The target was a putative lipoprotein from Streptococcus.

Target sequence: MLKQKQLAYLKDHEQEIVDFVKSKSSKIESVQIYWDETQWIEGGNGTPQGGDEVIEIFGTVNQLEDSGWRVDVVFDSDQKMTFSMGQHISIKGDNIE

Starting minibinder sequence: GPFFSRKDTKEYIKILDKLYEKQKKVNQKYLKIILEYKELGYSKEELEEIIKEYEKEEKELIKIFKKYDVPYLGYSFVDYLYEIVNQ

Backbone model:
């Protein structure tokens, strides 16, 4: 399965993800990745051509519960990974029905 | 900033799922309408007006996705609808 291969590839390249997260602050001493929370996002759900894909990885730093992070991973045409850090957005009181 | 609680991670994932389910429903609705009306013999211009209604709904989806910092994917769907109309 493509998702299983992508997850295995990400796990094999864990240090690159750790380094990326650590680059965001000198106060980061350790990084925790929660692989079982990984999300695959495919645009154009319900279309025959499929769509663009983003893989979202989640974790914490320094073993702190209030230090959650999200990294979005995109594979380019050469299968090179591009990382970007997600931003915290308040969702208190929102209803998305 | 980029750091948030682990509770917020779970809520983000729920929102992510809901937003992409909403996109799926909108896209499937318009695909069904376009295919059905084309088979009924609607003109290219009439079908294109339906695509314009989809574009209005897509703009609203994009706003909601941005509100929650959820990546919006699937910009190619509108191009797919135009391809069907031009067959």
């Amino acid at each position: 399965m493509l998702k299983q291969k992508q997850l295995a590839y990400l796990k094999d390249h864990e240090q690159e993800i750790v380094d990326f997260v650590k680059s965001k602050s000198s106060k980061i001493e350790s990084v925790q990745i929660y692989w079982d929370e990984t999300q695959w996002i495919e645009g154009g759900n319900g279309t025959p051509q499929g769509g663009d894909e983003v893989i979202e990885i989640f974790g914490t730093v320094n073993q702190l519960e209030d230090s959650g992070w999200r990294v979005d991973v995109v594979f380019d045409s050469d299968q090179k990974m591009t990382f970007s850090m997600g931003q915290h957005i308040s969702i208190k009181g929102d209803n998305i029905e | 900033g980029p750091f948030f609680s682990r509770k917020d991670t779970k809520e983000y994932i729920k929102i992510l799922d809901k937003l992409y389910e909403k996109q799926k429903k909108v896209n499937q609705k318009y695909l069904k309408i376009i295919l059905e009306y084309k088979e009924l013999g609607y003109s290219k211009e009439e079908l294109e007006e339906i695509i314009k209604e989809y574009e209005k709904e897509e703009k609203e989806l994009i706003k909601i996705f941005k509100k929650y910092d959820v990546p919006y994917l699937g910009y190619s769907f509108v191009d797919y609808l135009y391809e069907i109309v031009n067959q």

Every statement about binding rests on predicted interfaces, so structures and outcomes alike were computed rather than measured.

The starting design served as the template, the running best against which each candidate was compared. The first swap was Y20W, in the binder's first helix, where the tyrosine lay against target I41. Computed binding went down sharply, and the swap was dropped. The candidate could not be placed reliably on the target, leaving no new contacts to read. The larger indole ring may not have fitted the space beside I41.

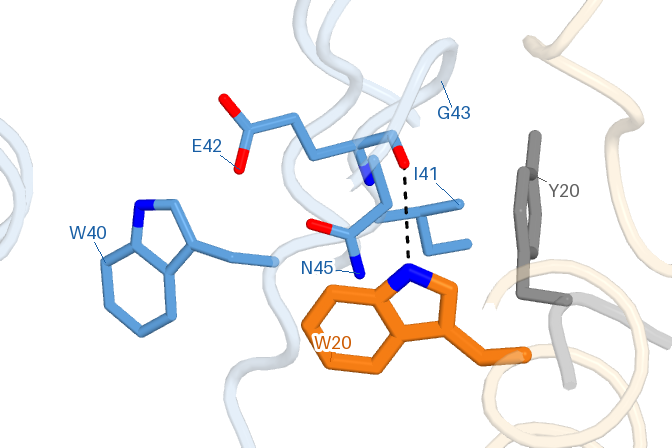
Y20W is shown near target W40, I41, E42, G43 and N45, with the old side chain in gray, the new one in orange and target residues in blue. Here and below, any dashes link polar atoms that lie close in one sampled model; the text counts only contacts that most of the models share.

R6E+I15F changed two more residues of that helix. Binder R6 had formed a salt bridge with target E37, touched Y34, T60 and E65, and shared a backbone hydrogen bond with E65, while binder I15 had rested on target I91. The pair was predicted to bind far more weakly and was set aside. No dependable model of the complex emerged. Placing a negative charge near two target glutamates was a plausible cause, but its effect could not be separated from that of I15F.

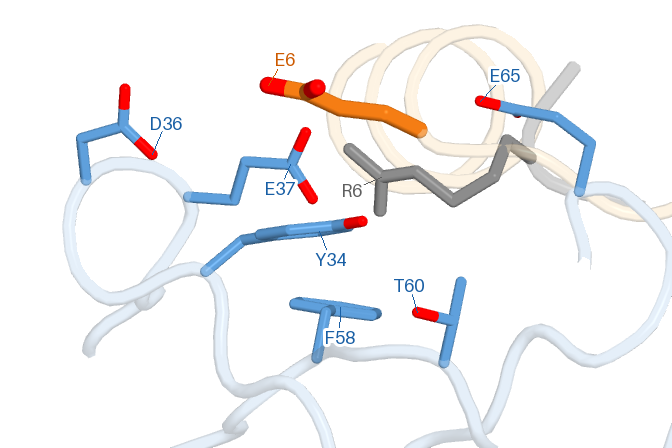
R6E is shown with the candidate laid onto the template's pose, among target Y34, D36, E37, F58, T60 and E65.

I15W altered only the binder isoleucine that touched target I91. This candidate underperformed in silico, and the template stayed as it was. Its position on the target was too uncertain to interpret. Both candidates with an aromatic ring at binder position 15 had lost ground, which suggested limited room there.

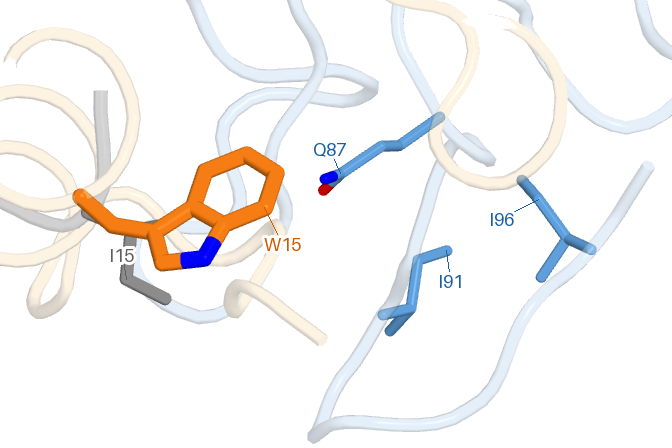
I15W is shown beside target Q87, I91 and I96.

Next came L16F, at a first-helix leucine that sat against target Q39 and I41. The swap was computed to be strongly unfavorable and was not kept. The prediction gave no trustworthy arrangement of the two chains. A rigid, flat ring may have been harder to accommodate here than a side chain able to bend.

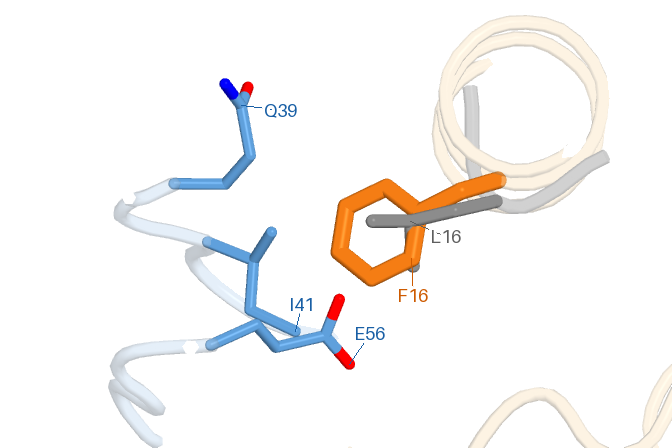
L16F is shown with target Q39, I41 and E56.

L31F lay farther along the first helix, where the leucine had no consistent contact with the target. Computed binding was essentially unchanged, so the template kept its leucine. The phenylalanine did reach target P48, but this peripheral contact apparently added little, even though aromatic rings often sit well against proline.

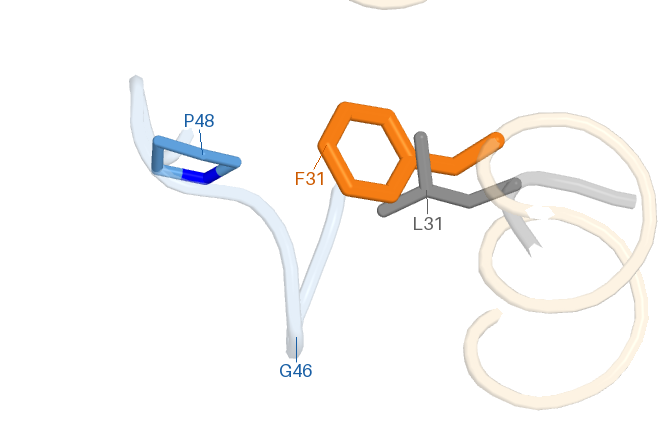
L31F is shown next to target G46 and P48.

G1A+L16F combined a swap at the binder's N-terminus with the phenylalanine tried earlier. Binder G1 had made a backbone hydrogen bond with target H88, and binder L16 had touched target Q39 and I41. The combination was predicted to destabilize the complex severely and was discarded. Again the binder found no reliable placement. L16F had caused a large loss by itself, so the simplest reading was that G1A failed to rescue it.

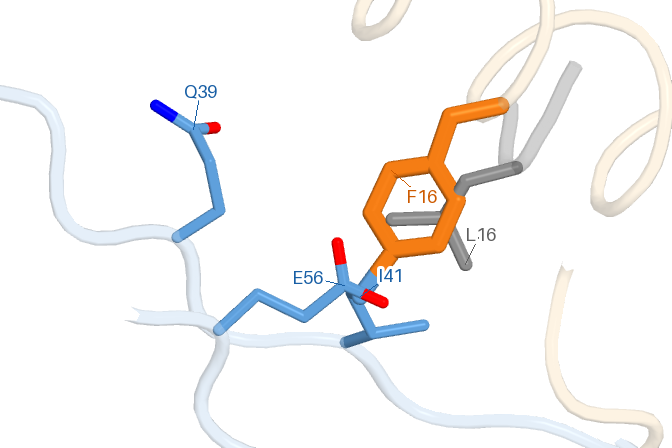
The L16F swap of this pair is shown among target Q39, I41 and E56.

F4M+Y12V replaced two aromatic residues. Binder F4, in the N-terminal loop, had contacted target G68, W69, R70 and H88, with a backbone hydrogen bond to G68. Binder Y12, in the first helix, had lain against target E56, F58 and R70 and hydrogen-bonded to both charged residues. Computed binding went down, and the template was retained. M4 kept the backbone bond and the contacts with G68 and W69, while V12 reached only F58. Losing the tyrosine's hydrogen bonds was a likely cost, although the two swaps were not tested separately.

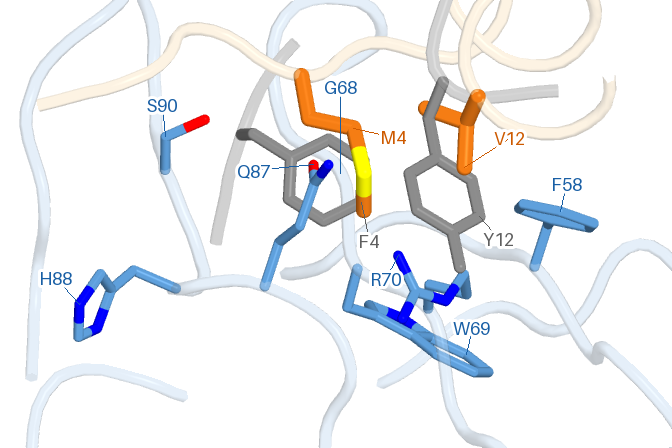
F4M and Y12V are shown with target F58, G68, W69, R70, Q87, H88 and S90.

F3W+F4M put both swaps in the N-terminal loop. Binder F3 had touched target I28, V61, S67 and W69, and binder F4 had touched target G68, W69, R70 and H88. The candidate outperformed the starting design in silico and became the template. W3 and M4 kept the same partners as the phenylalanines, including the backbone bond to G68, while binder R6 lost target T60 and binder I15 lost target I91. The larger tryptophan may have filled its site more fully, but the contacts did not establish this or show which swap mattered.

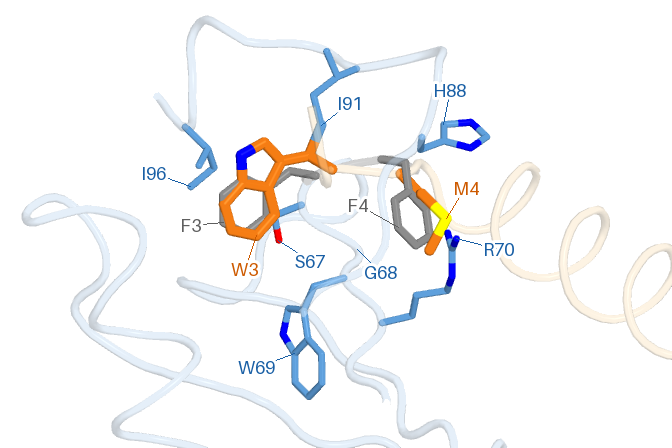
F3W and F4M are shown among target S67, G68, W69, R70, H88, I91 and I96.

L73F was in the loop before the binder's third helix, where the leucine contacted target I41, E42, D52, E53 and V54. The candidate was predicted to bind more weakly and was dropped. Of those partners, F73 kept only V54, adding target D72. Binder G74 gained a backbone hydrogen bond to target D52, but some N-terminal contacts disappeared. The ring seemed too bulky to settle where the leucine had been.

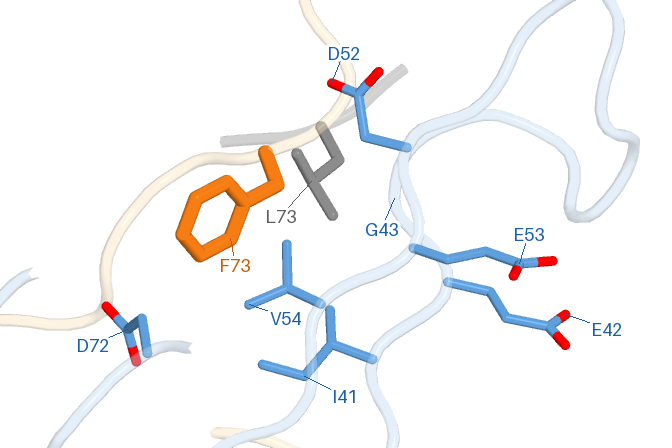
L73F is shown with target I41, E42, G43, D52, E53, V54 and D72.

L73S+E83Q took the same leucine out of the patch around target I41 and V54, and neutralized a third-helix glutamate that hydrogen-bonded to target Q49. Predicted binding held about level, and neither swap was carried forward. S73 hydrogen-bonded to the backbone of target G43 and D52, while Q83 preserved the bond to Q49 and also lay against it. The serine's polar contacts may have made up for the lost hydrophobic ones, though E83Q could have contributed too.

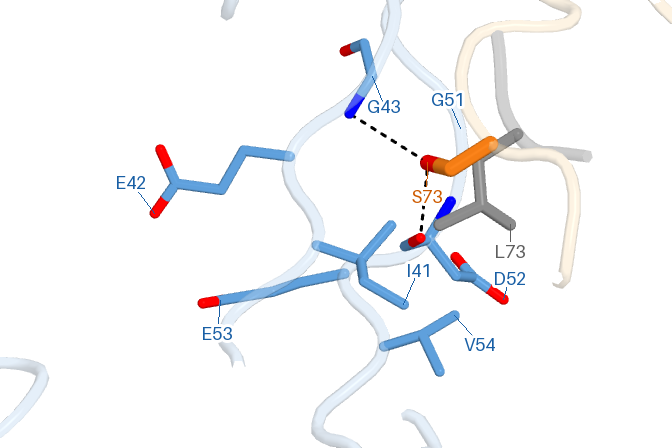
L73S is shown near target I41, E42, G43, G51, D52, E53 and V54.

T9I+L16R returned to the first helix, where binder T9 touched target F58 and binder L16 touched target Q39 and I41. Computed binding went up, and this candidate became the template. I9 contacted target E37 as well as F58, and R16 stayed against I41 while forming a salt bridge with target E56. Isoleucine offered the F58 ring a more hydrophobic neighbor, and arginine, unlike the phenylalanine tried before, combined a flexible stem with a complementary charge.

Either swap could have helped, and the binder also shifted on the target. Binder G1, P2 and W3 lost target H88, M85 and V61, respectively. In exchange, W3 gained a backbone hydrogen bond to target Q87, binder M4 reached target G93, and binder R6 formed a salt bridge with target D36.

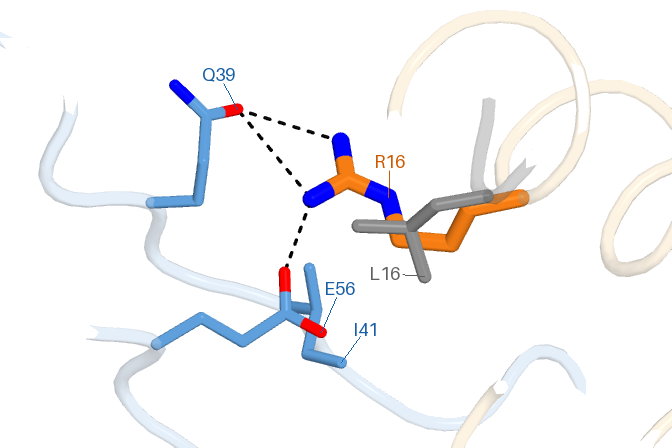
L16R is shown beside target Q39, I41 and E56.

L31K replaced a leucine that by then only grazed target G46. The swap was computed to be favorable and was carried into the template. The lysine was just as marginal a neighbor of G46, although binder F77 now contacted that glycine. The contacts at position 31 did not explain the gain. A charged side chain may have suited this edge of the interface better than leucine or phenylalanine.

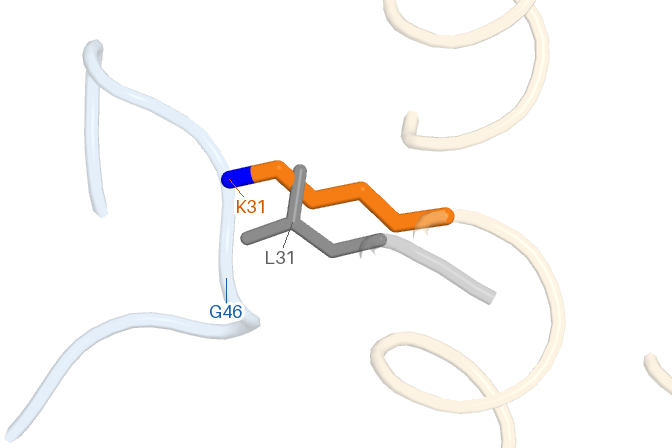
L31K is shown with target G46.

M4Y revisited the N-terminal loop, where the methionine now touched target G93 and made a backbone hydrogen bond to target S90. It was predicted to stabilize the complex, and the template took up the tyrosine. Y4 lay against S90 and G93 and restored the backbone hydrogen bond with target G68. Binder R6 gained a backbone bond with target E65 and binder R16 gained contact with target Q39, while binder W3 lost its bond to target Q87. The broad ring may have seated the shifted loop so that its backbone could pair with the target's.

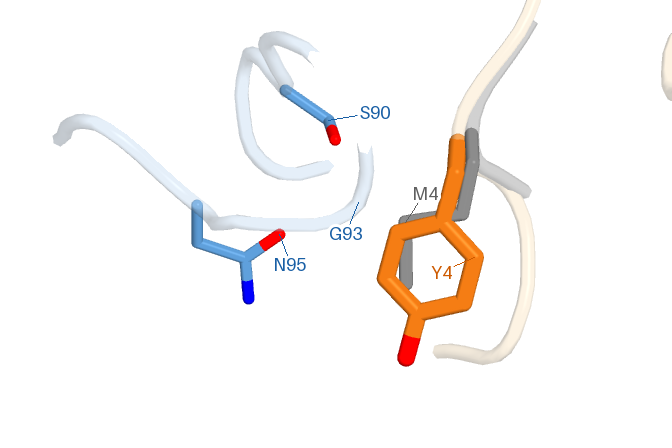
M4Y is shown next to target S90, G93 and N95.

R16E reversed the charge of the binder arginine that touched target Q39 and I41, hydrogen-bonded to Q39 and formed a salt bridge with target E56. The candidate underperformed in silico, so the arginine stayed. E16 still touched I41, but it placed a negative charge close to E56. Trading attraction for repulsion was the likely cause, and this single swap supported a role for the arginine in the earlier gain from T9I+L16R.

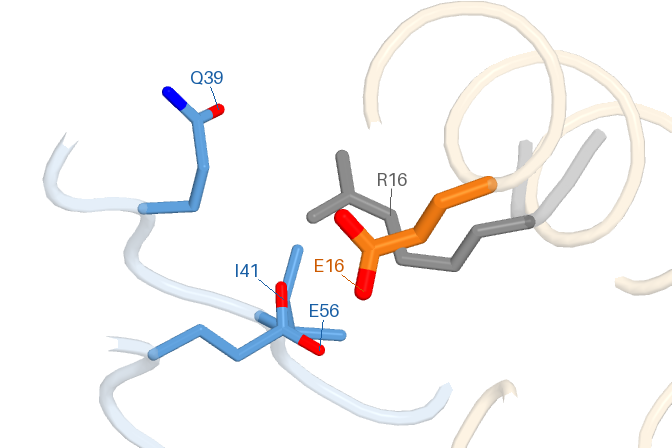
R16E is shown among target Q39, I41 and E56.

Y12W+K31R exchanged one aromatic residue and one basic residue for others of their kind. Binder Y12 had contacted target E56, F58 and R70, with hydrogen bonds to E56 and R70, while binder K31 had only brushed target G46. Computed binding went down steeply, and both swaps were dropped. W12 kept the same neighbors but made neither hydrogen bond, and R31 remained at the fringe of G46. The binder shifted, and its Y4 lost target S90 and G93. As in the Y12V candidate, the missing hydroxyl was a plausible cause, although K31R could not be ruled out.

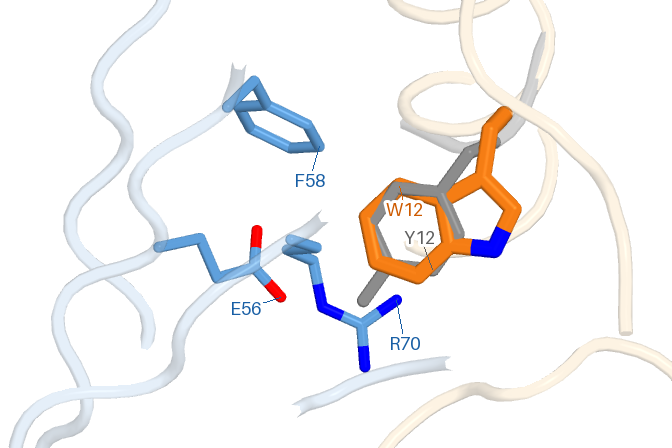
Y12W is shown with target E56, F58 and R70.

N27I replaced a first-helix asparagine that hydrogen-bonded to the backbone of target N45. It made no appreciable difference to predicted binding, and the template was left alone. I27 rested against N45 instead, and binder F77 gained N45 while losing target T47. Nonpolar contact appeared to substitute for the hydrogen bond at this site.

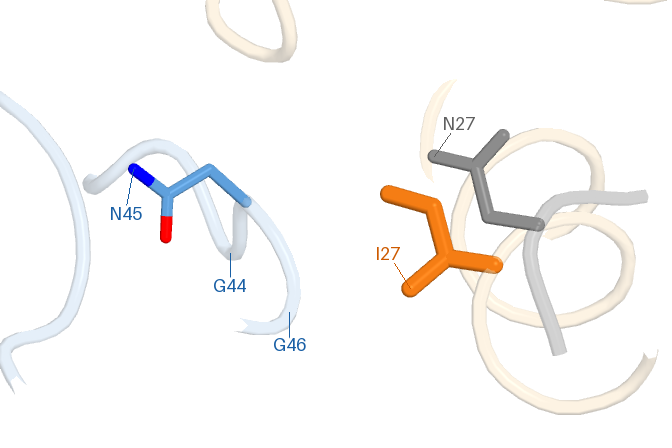
N27I is shown beside target G44, N45 and G46.

W3Q put a smaller, polar side chain in place of the binder tryptophan, which at this stage lay against target Q87. The candidate was predicted to bind much more weakly and was not kept. Q3 moved onto target S90 and G93. Binder Y4 lost both of those contacts and its backbone bond with target G68, turning to Q87 instead. This exchange of partners suggested that a large aromatic residue at position 3 helped hold the whole loop in register.

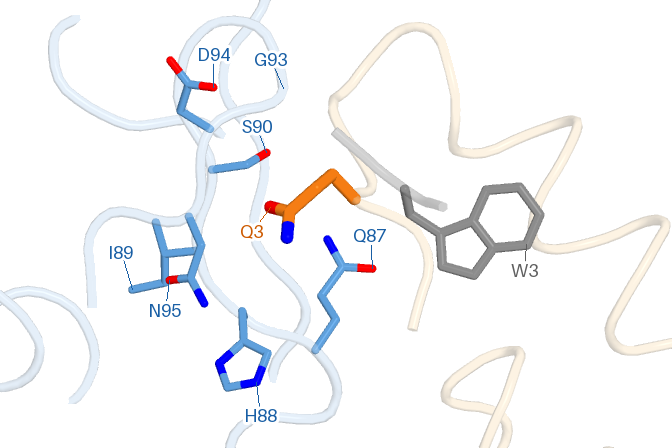
W3Q is shown near target Q87, H88, I89, S90, G93, D94 and N95.

Y4L changed the binder tyrosine that touched target S90 and G93 and paired through its backbone with target G68. The swap was computed to be unfavorable, and the tyrosine stayed. L4 still touched S90 and G93, but its backbone bonded to S90, as the methionine's had. Binder W3 regained its bond to target Q87, while binder R6 lost its backbone bond with target E65 and binder R16 no longer lay against target Q39. This near reversal of M4Y suggested that, in the shifted pose, tyrosine positioned the loop better than either aliphatic residue.

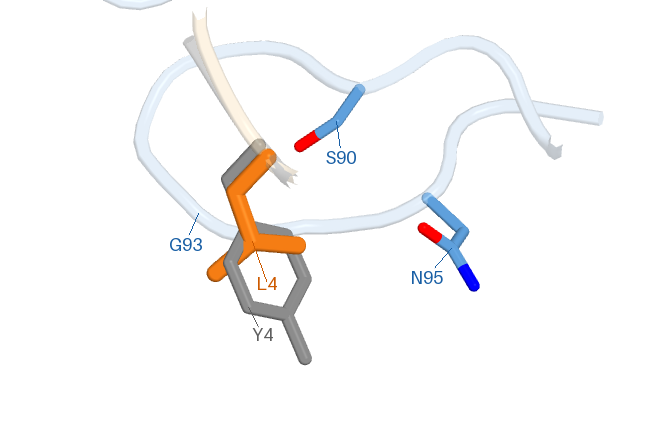
Y4L is shown with target S90, G93 and N95.

The best design overall was the template left by M4Y, which carried F3W+F4Y+T9I+L16R+L31K relative to the start. It was predicted to bind far more tightly than the starting design, and its interface was modelled with confidence.

Final minibinder sequence: GPWYSRKDIKEYIKIRDKLYEKQKKVNQKYKKIILEYKELGYSKEELEEIIKEYEKEEKELIKIFKKYDVPYLGYSFVDYLYEIVNQ

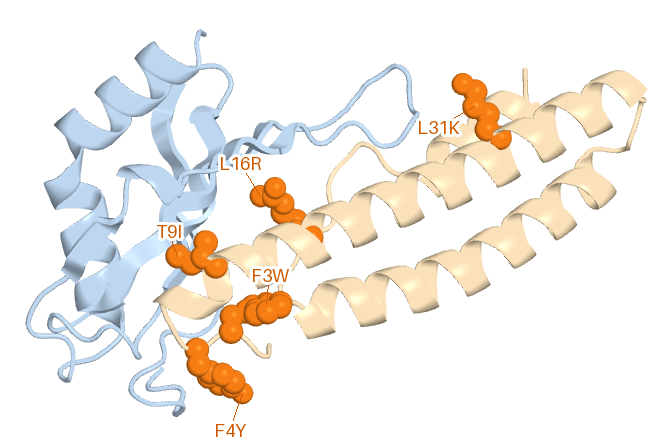
The whole final complex is shown with the target in pale blue, the binder in pale orange and the side chains that differ from the start as orange spheres.

The predictions favored a binder whose first helix met the target's strands with both hydrophobic surface and matched polar groups. Binder position 12 did best with tyrosine, its ring against target F58 and its hydroxyl available to target E56 and R70, although its replacements were only tried in pairs. Position 16 favored a long, flexible, positive side chain that could lie along target I41 and reach E56. Around them, binder I9 contacted F58, binder Y20 contacted I41, and binder R6 formed a salt bridge with target E65. In the binder's N-terminal loop, the models preferred tryptophan at 3 and tyrosine at 4, with backbone pairing to target G68.

The binder's other tested sites were more forgiving in the predictions. Position 27 accepted asparagine or isoleucine, position 73 accepted leucine or, alongside E83Q, serine, and position 31 favored lysine despite hardly meeting the target. The predictions argued against added aromatic bulk at binder positions 15, 16, 20 and 73, against a negative charge at 16 and possibly at 6, and against giving up the rings at 3 and 4 or the hydrogen bonds of Y12.